Stepwise mutation of a minibinder against N-acetylphosphatidylethanolamine-hydrolyzing phospholipase D

The target is N-acetylphosphatidylethanolamine-hydrolyzing phospholipase D.

Target sequence: MAEAQSDRMIYTQSIKVGSTYKNPWGDGDIPSKRAAIYFLTESNLSNVPGEEELNKTLPVHKLCPEVSRPPDKGIRITWIGHASVLVQFDGYSILADPIFSYRCSPLSFAGPKRYRPSPCTVDELPNIDAVCISHNHYDHLDVQTVQDLNVRFPNINWFVPAGLKDWMSQTGVTKNVSEYEWWGEKEISKTANDKTTIMKFVFTPTKHWCNRGVFDRNRVLWGSWTMIGPRYRVYFGGDTAYCKGFKEIGHKYGPFDLAAIPIGAYEPRKTMEKQHVNPEEAVKIHQDVKAKKSLGIHWGTFVLTYEYYLDPPKKLKEALLAAGIPEEDFFTLDHGESRLIIPDPEMTPRL

Starting binder sequence: MLNLDGLGLSQEEKEAALEKYFAAQNKELARAVEAVDKSGDPKFKRKVRERILRTFIEQISLLERYGHAEYIQSLPHYHLHHFRM

Co-folded model of the target and the binder:
Amino acid sequence: MAEAQSDRMIYTQSIKVGSTYKNPWGDGDIPSKRAAIYFLTESNLSNVPGEEELNKTLPVHKLCPEVSRPPDKGIRITWIGHASVLVQFDGYSILADPIFSYRCSPLSFAGPKRYRPSPCTVDELPNIDAVCISHNHYDHLDVQTVQDLNVRFPNINWFVPAGLKDWMSQTGVTKNVSEYEWWGEKEISKTANDKTTIMKFVFTPTKHWCNRGVFDRNRVLWGSWTMIGPRYRVYFGGDTAYCKGFKEIGHKYGPFDLAAIPIGAYEPRKTMEKQHVNPEEAVKIHQDVKAKKSLGIHWGTFVLTYEYYLDPPKKLKEALLAAGIPEEDFFTLDHGESRLIIPDPEMTPRL
Amino acid sequence: MLNLDGLGLSQEEKEAALEKYFAAQNKELARAVEAVDKSGDPKFKRKVRERILRTFIEQISLLERYGHAEYIQSLPHYHLHHFRM
């Protein structure tokens, strides 16, 4: 009796005190006034070069024609940039944290701008069945993008964190919006050619935070998305620091055929480590969730932090080597580039 | 500069006053940027950029002064390290 119970996995729940969510694993530190002012005045944090060099190091591709439909076999993932991905599998096309706007800021005149353009517009997307939102920061949730998607796809399914439904309504999106606490599940179905395919969405824990204004910190939950079809399982990490929750996710829903895991926004470590993993910690998440393959996201699009703009993929390769994991198991893409993953059913995730 | 000292304001009232003040400042900055875009004058553009920087530094200082330092990370310009127009 006691030994069996001691082996039982514990699934960490969100913590809400009054109207505000807290991290079960600790909250981030307050930046000093000096650090905040330094952030404002630094003009070349990531040492991003001009357009000519960027075209060589971070090219932008038009979407390939195959994106028009989900693949018959496997998982196609397309990197829109930053944390925005289009994932297509089991007859579904799903957007996660879509951002098509040039600037991700509450201000029209200041804040991070794309230094690599979006590879497409909302009008150029294939049919989209669902959108997953990890949290409400401006680099993951964009009013214009939400409105454009709603106009083009009025019956799209919206999967959002607890506390975000009212904000969605303020943008004009009132149909098919579902809020979730951690571990909350929802199935949707799609019928094509007389076959009905079920996709399950699960909102899963991360260590992060939320705001859109000055005094609304942590009134909306944050998390990650697990997507389970009849053949394939996909994980979308959103933004996170490292936490014990990833072992819980891997235990309950793993293995994953594909994961999208953040690898940027981590310098300086003392400032960022409570909110963002570095590439070494991203490899730990890949192992903890039992991912067979992963895409590195949350880099290469907006200057948010201090690391050199090409350090995320470089440090990822170094971390994979140190962990004894083949480079092909945790890759990056160019903007607009697609990758078709056909999982080997006999393959087991590397630990 | 906004001065809330000695007014007997509750914490919630101070927050509301700060939010209103920041919103008004940001609206005036947006108008100034619009004027730069119409004019195209590089000297005028540089002056408006300096005004934006000074305004954001004031917003940080006001949060600190009135006991709201925990919200410095929540200011838009903490996530906005480029003042490009």

All structures and effects on binding described here are computational predictions, and none has been measured.

The first step, His79→Asn in the binder's third helix, leaves predicted binding about the same. The histidine rests against target Trp209, whereas the smaller asparagine only grazes target Val303 and Leu304. Binder Gln73 gains a hydrogen bond to target Gln275, which may offset the lost ring contact. The starting design is retained.

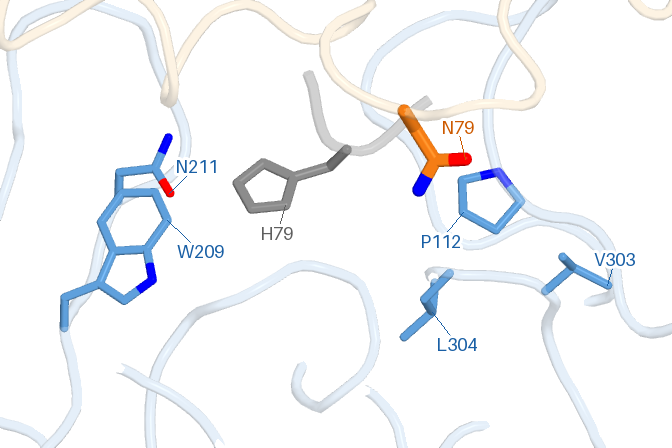
His79→Asn near target Trp209, Val303 and Leu304, with the old side chain in gray, the new one in orange and target residues in blue. In every panel, a dashed line is a polar contact in that particular model; the text goes by what most predictions agree on, which may be fewer bonds.

Tyr78→Phe, Leu80→Ile and His81→Phe, all in the third helix, together make little difference to predicted binding and are set aside. Phe78 keeps the tyrosine's contact with target Pro31 and adds target Ala36. However, Ile80 loosens the contact with target Pro112, and Phe81 gives up target Val303, so gains and losses may cancel.

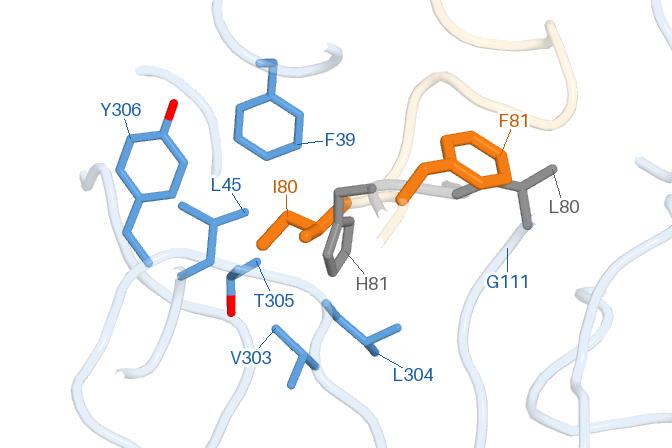
His81→Phe and Leu80→Ile, shown with target Phe39, Gly111 and Val303.

With Ile52→Val in the second helix, Ala69→Glu in the third and Arg84→Gln in the terminal loop, the design is predicted to bind more tightly. Arg84 only brushes the target, but Gln84 lies against target Gly111 and hydrogen-bonds to target Arg103 and the backbone of target Lys113 and Val303. Binder Phe83 also gains a backbone hydrogen bond to that glycine. A neutral amide may suit this basic loop better than arginine, and Val52 and Glu69 make only marginal contact, although no mutation is tested alone. All three are carried forward.

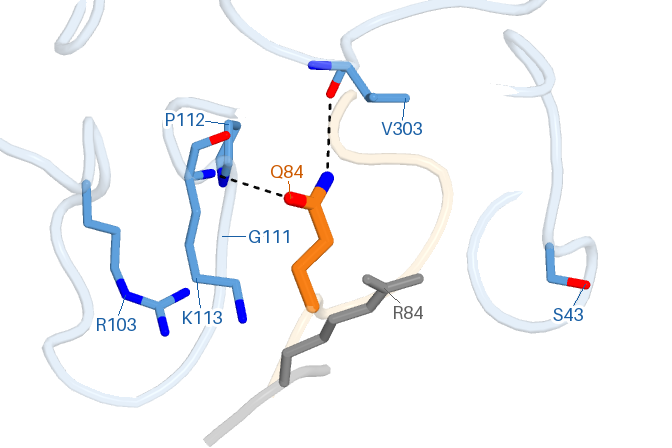
Arg84→Gln beside target Arg103, Gly111, Lys113 and Val303.

Ile57→Ser, in the second helix, gives a design predicted to bind more weakly, and is dropped. Isoleucine covers target Ile37, while the short, polar serine scarcely reaches target Leu40. Binder Leu53, Ile60 and His77 also lose contacts along the same target helix, suggesting that Ile57 helps seat a wider hydrophobic patch in this pose.

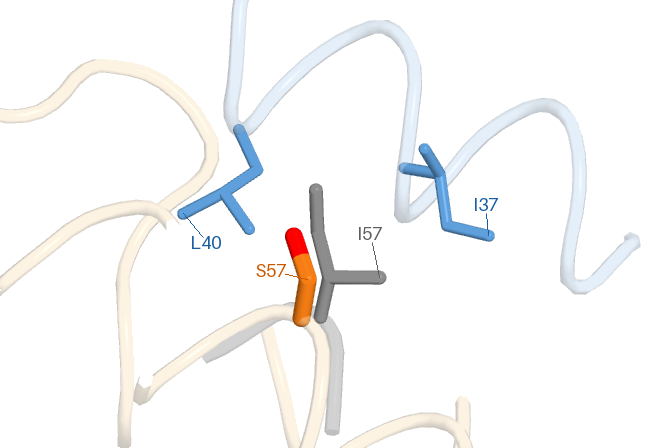
Ile57→Ser with target Ile37 and Leu40.

The next step combines Val33→Leu, Phe56→Tyr and His81→Phe, one in each helix, and the result is predicted to bind worse. The pose shifts and Leu33 loses the valine's contact with target Phe109. Tyr56 keeps target Leu40 but trades target Leu107 and Phe109 for Ala36. His81 had touched target Phe39, Leu45, Thr305 and Tyr306 and hydrogen-bonded to the backbone of target Leu304; phenylalanine cannot supply such a bond and finds no stable partner. Any of these losses could matter, and the set is discarded.

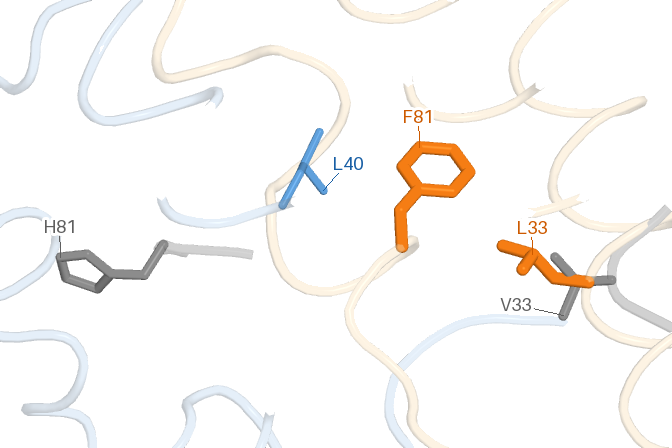
His81→Phe and Val33→Leu with target Leu40, the old binder overlaid on the new pose.

A design carrying Glu15→Tyr in the first helix and Ile57→Glu in the second is predicted to bind far worse, and neither mutation is kept. The original residues touch target Phe215 and Ile37, respectively. A carboxylate would be a poor partner for that isoleucine, but the variant cannot be placed reliably on the target, so its contacts offer no explanation.

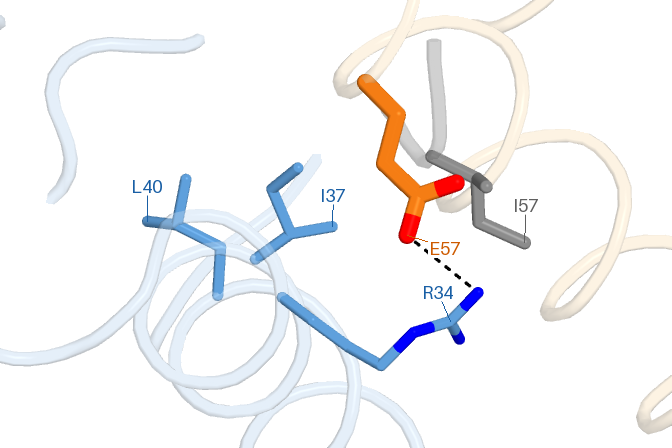
Ile57→Glu with target Arg34, Ile37 and Leu40.

After Gln73→Glu in the third helix, the binder is predicted to bind far more weakly. Glutamine lies against target Pro31 and Trp209. Glutamate keeps the proline, leaves the tryptophan and forms a salt bridge with target Arg217. Binder Leu80 also loses target Pro112, and binder His81 loses target Leu45 and Tyr306. The charge pair apparently fails to repay the disturbed packing, and glutamine stays.

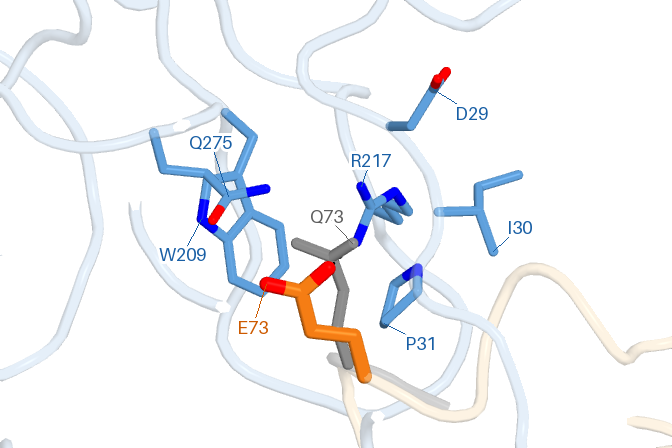
Gln73→Glu among target Pro31, Trp209 and Arg217.

Ser74→Ala, at the neighbouring position, yields a design predicted to bind better. Serine contacts target Val214 and makes a backbone hydrogen bond to target Asn211, whereas alanine touches this region only lightly. The pose shifts: binder Glu15 forms a salt bridge with target Arg219, and binder Lys27 and Arg31 meet target Phe109 as binder Leu29 and Val33 leave it. The benefit of removing the hydroxyl may lie in this rearrangement, since the local contacts do not explain it. This becomes the best design so far.

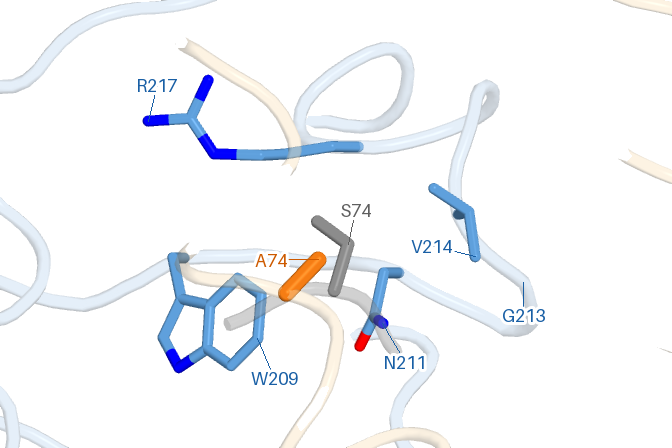
Ser74→Ala beside target Trp209, Asn211 and Val214.

Leu7→Tyr in an early loop, Ser61→Asp in the second helix and Tyr78→Lys in the third produce a design predicted to bind much worse. Position 7 has no lasting target contact either way, while Asp61 gains a salt bridge to target Lys33. Tyr78 had lain along target Arg212, Gly213 and Val214, but lysine meets target His137 instead, and the pose moves. Losing the ring is a plausible cause, though it is not isolated, and none of the three is retained.

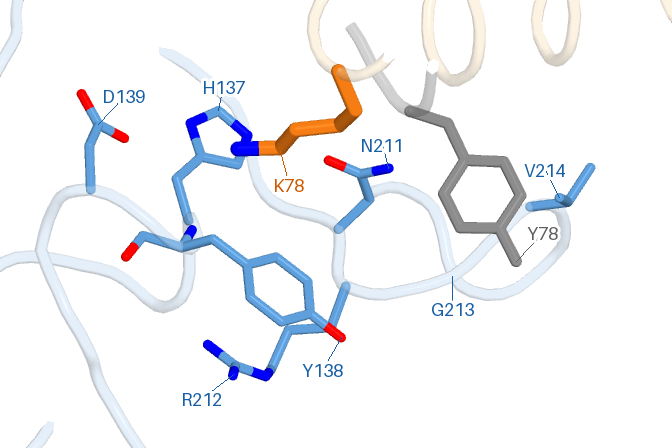
Tyr78→Lys with target His137, Arg212, Gly213 and Val214.

When Tyr71→Asn and Pro76→Val are made in the third helix, the design is predicted to bind far more tightly. Asn71 largely withdraws from the tyrosine's partners, target Val214, Phe215 and Arg217. Val76 keeps the proline's contacts with target Ala36 and Phe39 and adds target Leu40. Elsewhere, binder Phe22 reaches target Phe215 and binder Val33 and Glu34 settle against target Phe109, although the salt bridge to target Arg219 is lost. Valine may fit the hydrophobic surface better while restoring a backbone NH to the helix, and asparagine may relieve crowding. Their contributions cannot be separated, and both enter the best design so far.

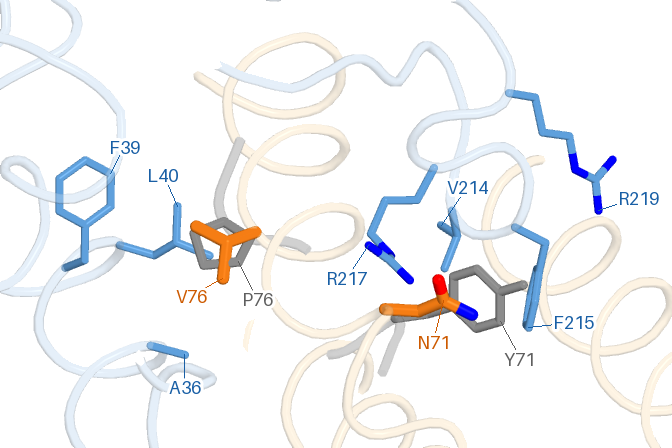
Tyr71→Asn and Pro76→Val with target Ala36, Phe39, Leu40, Val214, Phe215 and Arg217.

Glu70→Asp, early in the third helix, leaves predicted binding essentially unchanged and is not adopted. Both residues make a backbone hydrogen bond to target Arg217. The shorter aspartate replaces packing against that arginine with a salt bridge, apparently an even exchange.

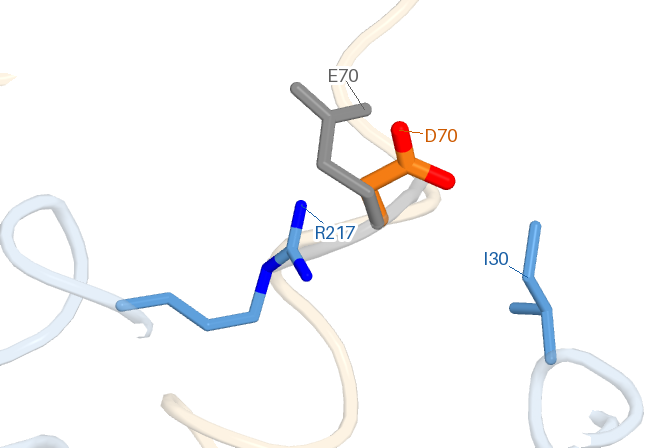
Glu70→Asp with target Ile30 and Arg217.

Ile57→Ser and Gln73→Glu return as a pair, and the design is predicted to bind about as well as the best design so far. Ser57 leaves target Ile37 but now hydrogen-bonds to target Lys33. Glu73 keeps both target Pro31 and Trp209 while forming a salt bridge with target Lys274. Each mutation was unfavourable alone in an earlier design, so the changed pose may offer compensation that was previously unavailable. Neither is carried forward.

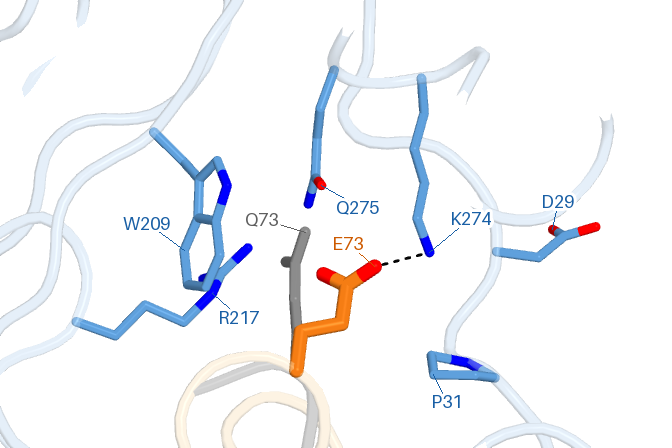
Gln73→Glu among target Pro31, Trp209 and Lys274.

Combining Ile57→Ser with the third-helix mutations Tyr78→Phe and His79→Thr has no clear effect on predicted binding. Serine again exchanges target Ile37 for a hydrogen bond to target Lys33. Phe78 stays against target Gly213 and Val214, suggesting that the tyrosine hydroxyl is dispensable, and Thr79 touches target Leu40 as histidine does. The best design so far stands.

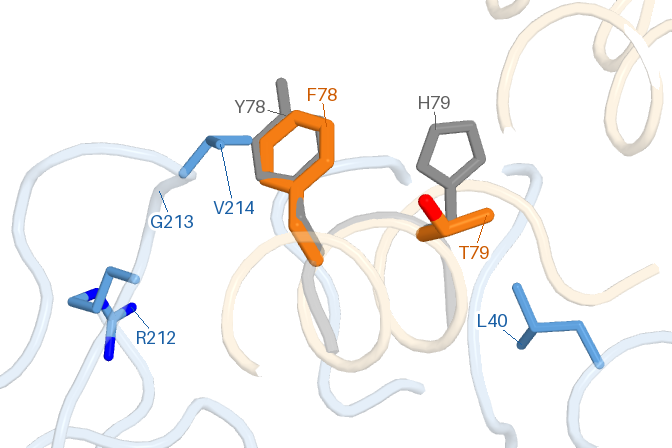
Tyr78→Phe and His79→Thr with target Leu40, Gly213 and Val214.

With Ser61→Asp alone, the design is predicted to bind about as tightly as before, and serine is kept. A hydrogen bond to target Lys33 becomes a salt bridge, whose attraction may be offset by the cost of removing water from the charges.

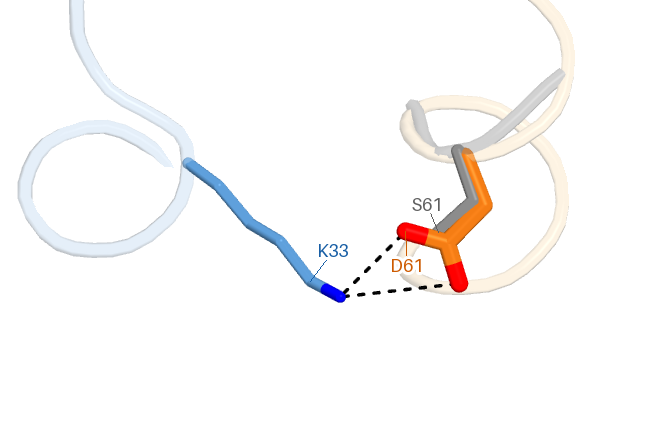
Ser61→Asp beside target Lys33.

Glu19→Gln, Ser61→Asp and Phe83→Leu, one per helix, also leave predicted binding level and are not retained. Gln19 lies against target Phe215 as glutamate does, Asp61 again pairs with target Lys33, and either residue at position 83 only skims target Ala110. Binder Glu15 regains its salt bridge to target Arg219, perhaps balancing packing lost by binder His81 and Gln84.

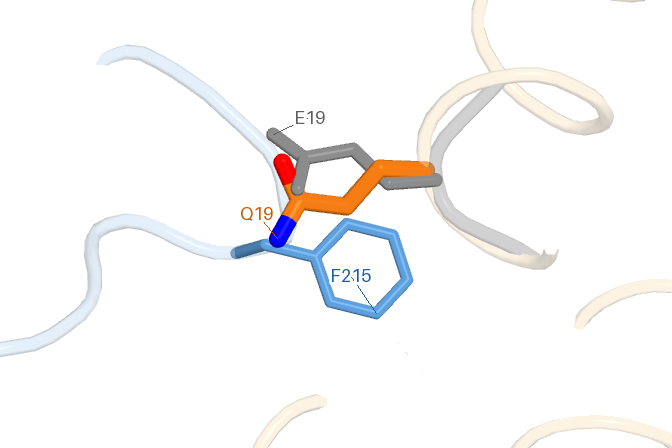
Glu19→Gln beside target Phe215.

The best design overall carries Ile52→Val, Ala69→Glu, Tyr71→Asn, Ser74→Ala, Pro76→Val and Arg84→Gln. It is predicted to bind far better than the starting design, and its interface is modelled with confidence.

Final binder sequence: MLNLDGLGLSQEEKEAALEKYFAAQNKELARAVEAVDKSGDPKFKRKVRERVLRTFIEQISLLERYGHEENIQALVHYHLHHFQM

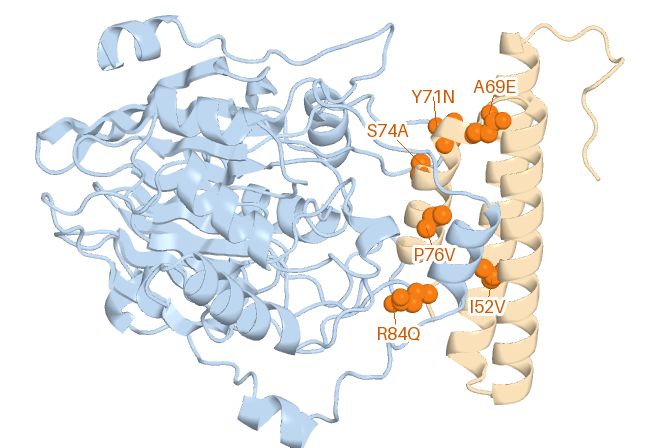
The whole final complex, with the target in pale blue, the binder in pale orange and side chains that differ from the start as orange spheres.

The predictions favour a binder that covers three hydrophobic areas of the target. Binder Phe56, Ile57 and Val76 supply nonpolar side chains to the target helix bearing Ala36, Ile37, Phe39 and Leu40. Binder Leu18, Phe22, Leu63, Leu75 and an aromatic ring at position 78 surround target Val214 and Phe215, while binder Val33 and its neighbours meet target Phe109. Around these, the favoured design has a small alanine at position 74, valine at 76 together with asparagine at 71, and a side chain at 73 that stays against target Trp209. Binder His77, His81 and Gln84 provide hydrogen bonds to the target's loops.

The predictions disfavour giving up hydrophobic contact at binder position 57 without a replacement interaction. Less certainly, because other mutations accompany them, they argue against glutamate at 57, lysine at 78 and changes that draw the binder off target Phe109. Salt bridges introduced at binder positions 61, 70 and 73 bring no predicted gain, and the same mutation can fare differently once the surrounding sequence and pose have changed.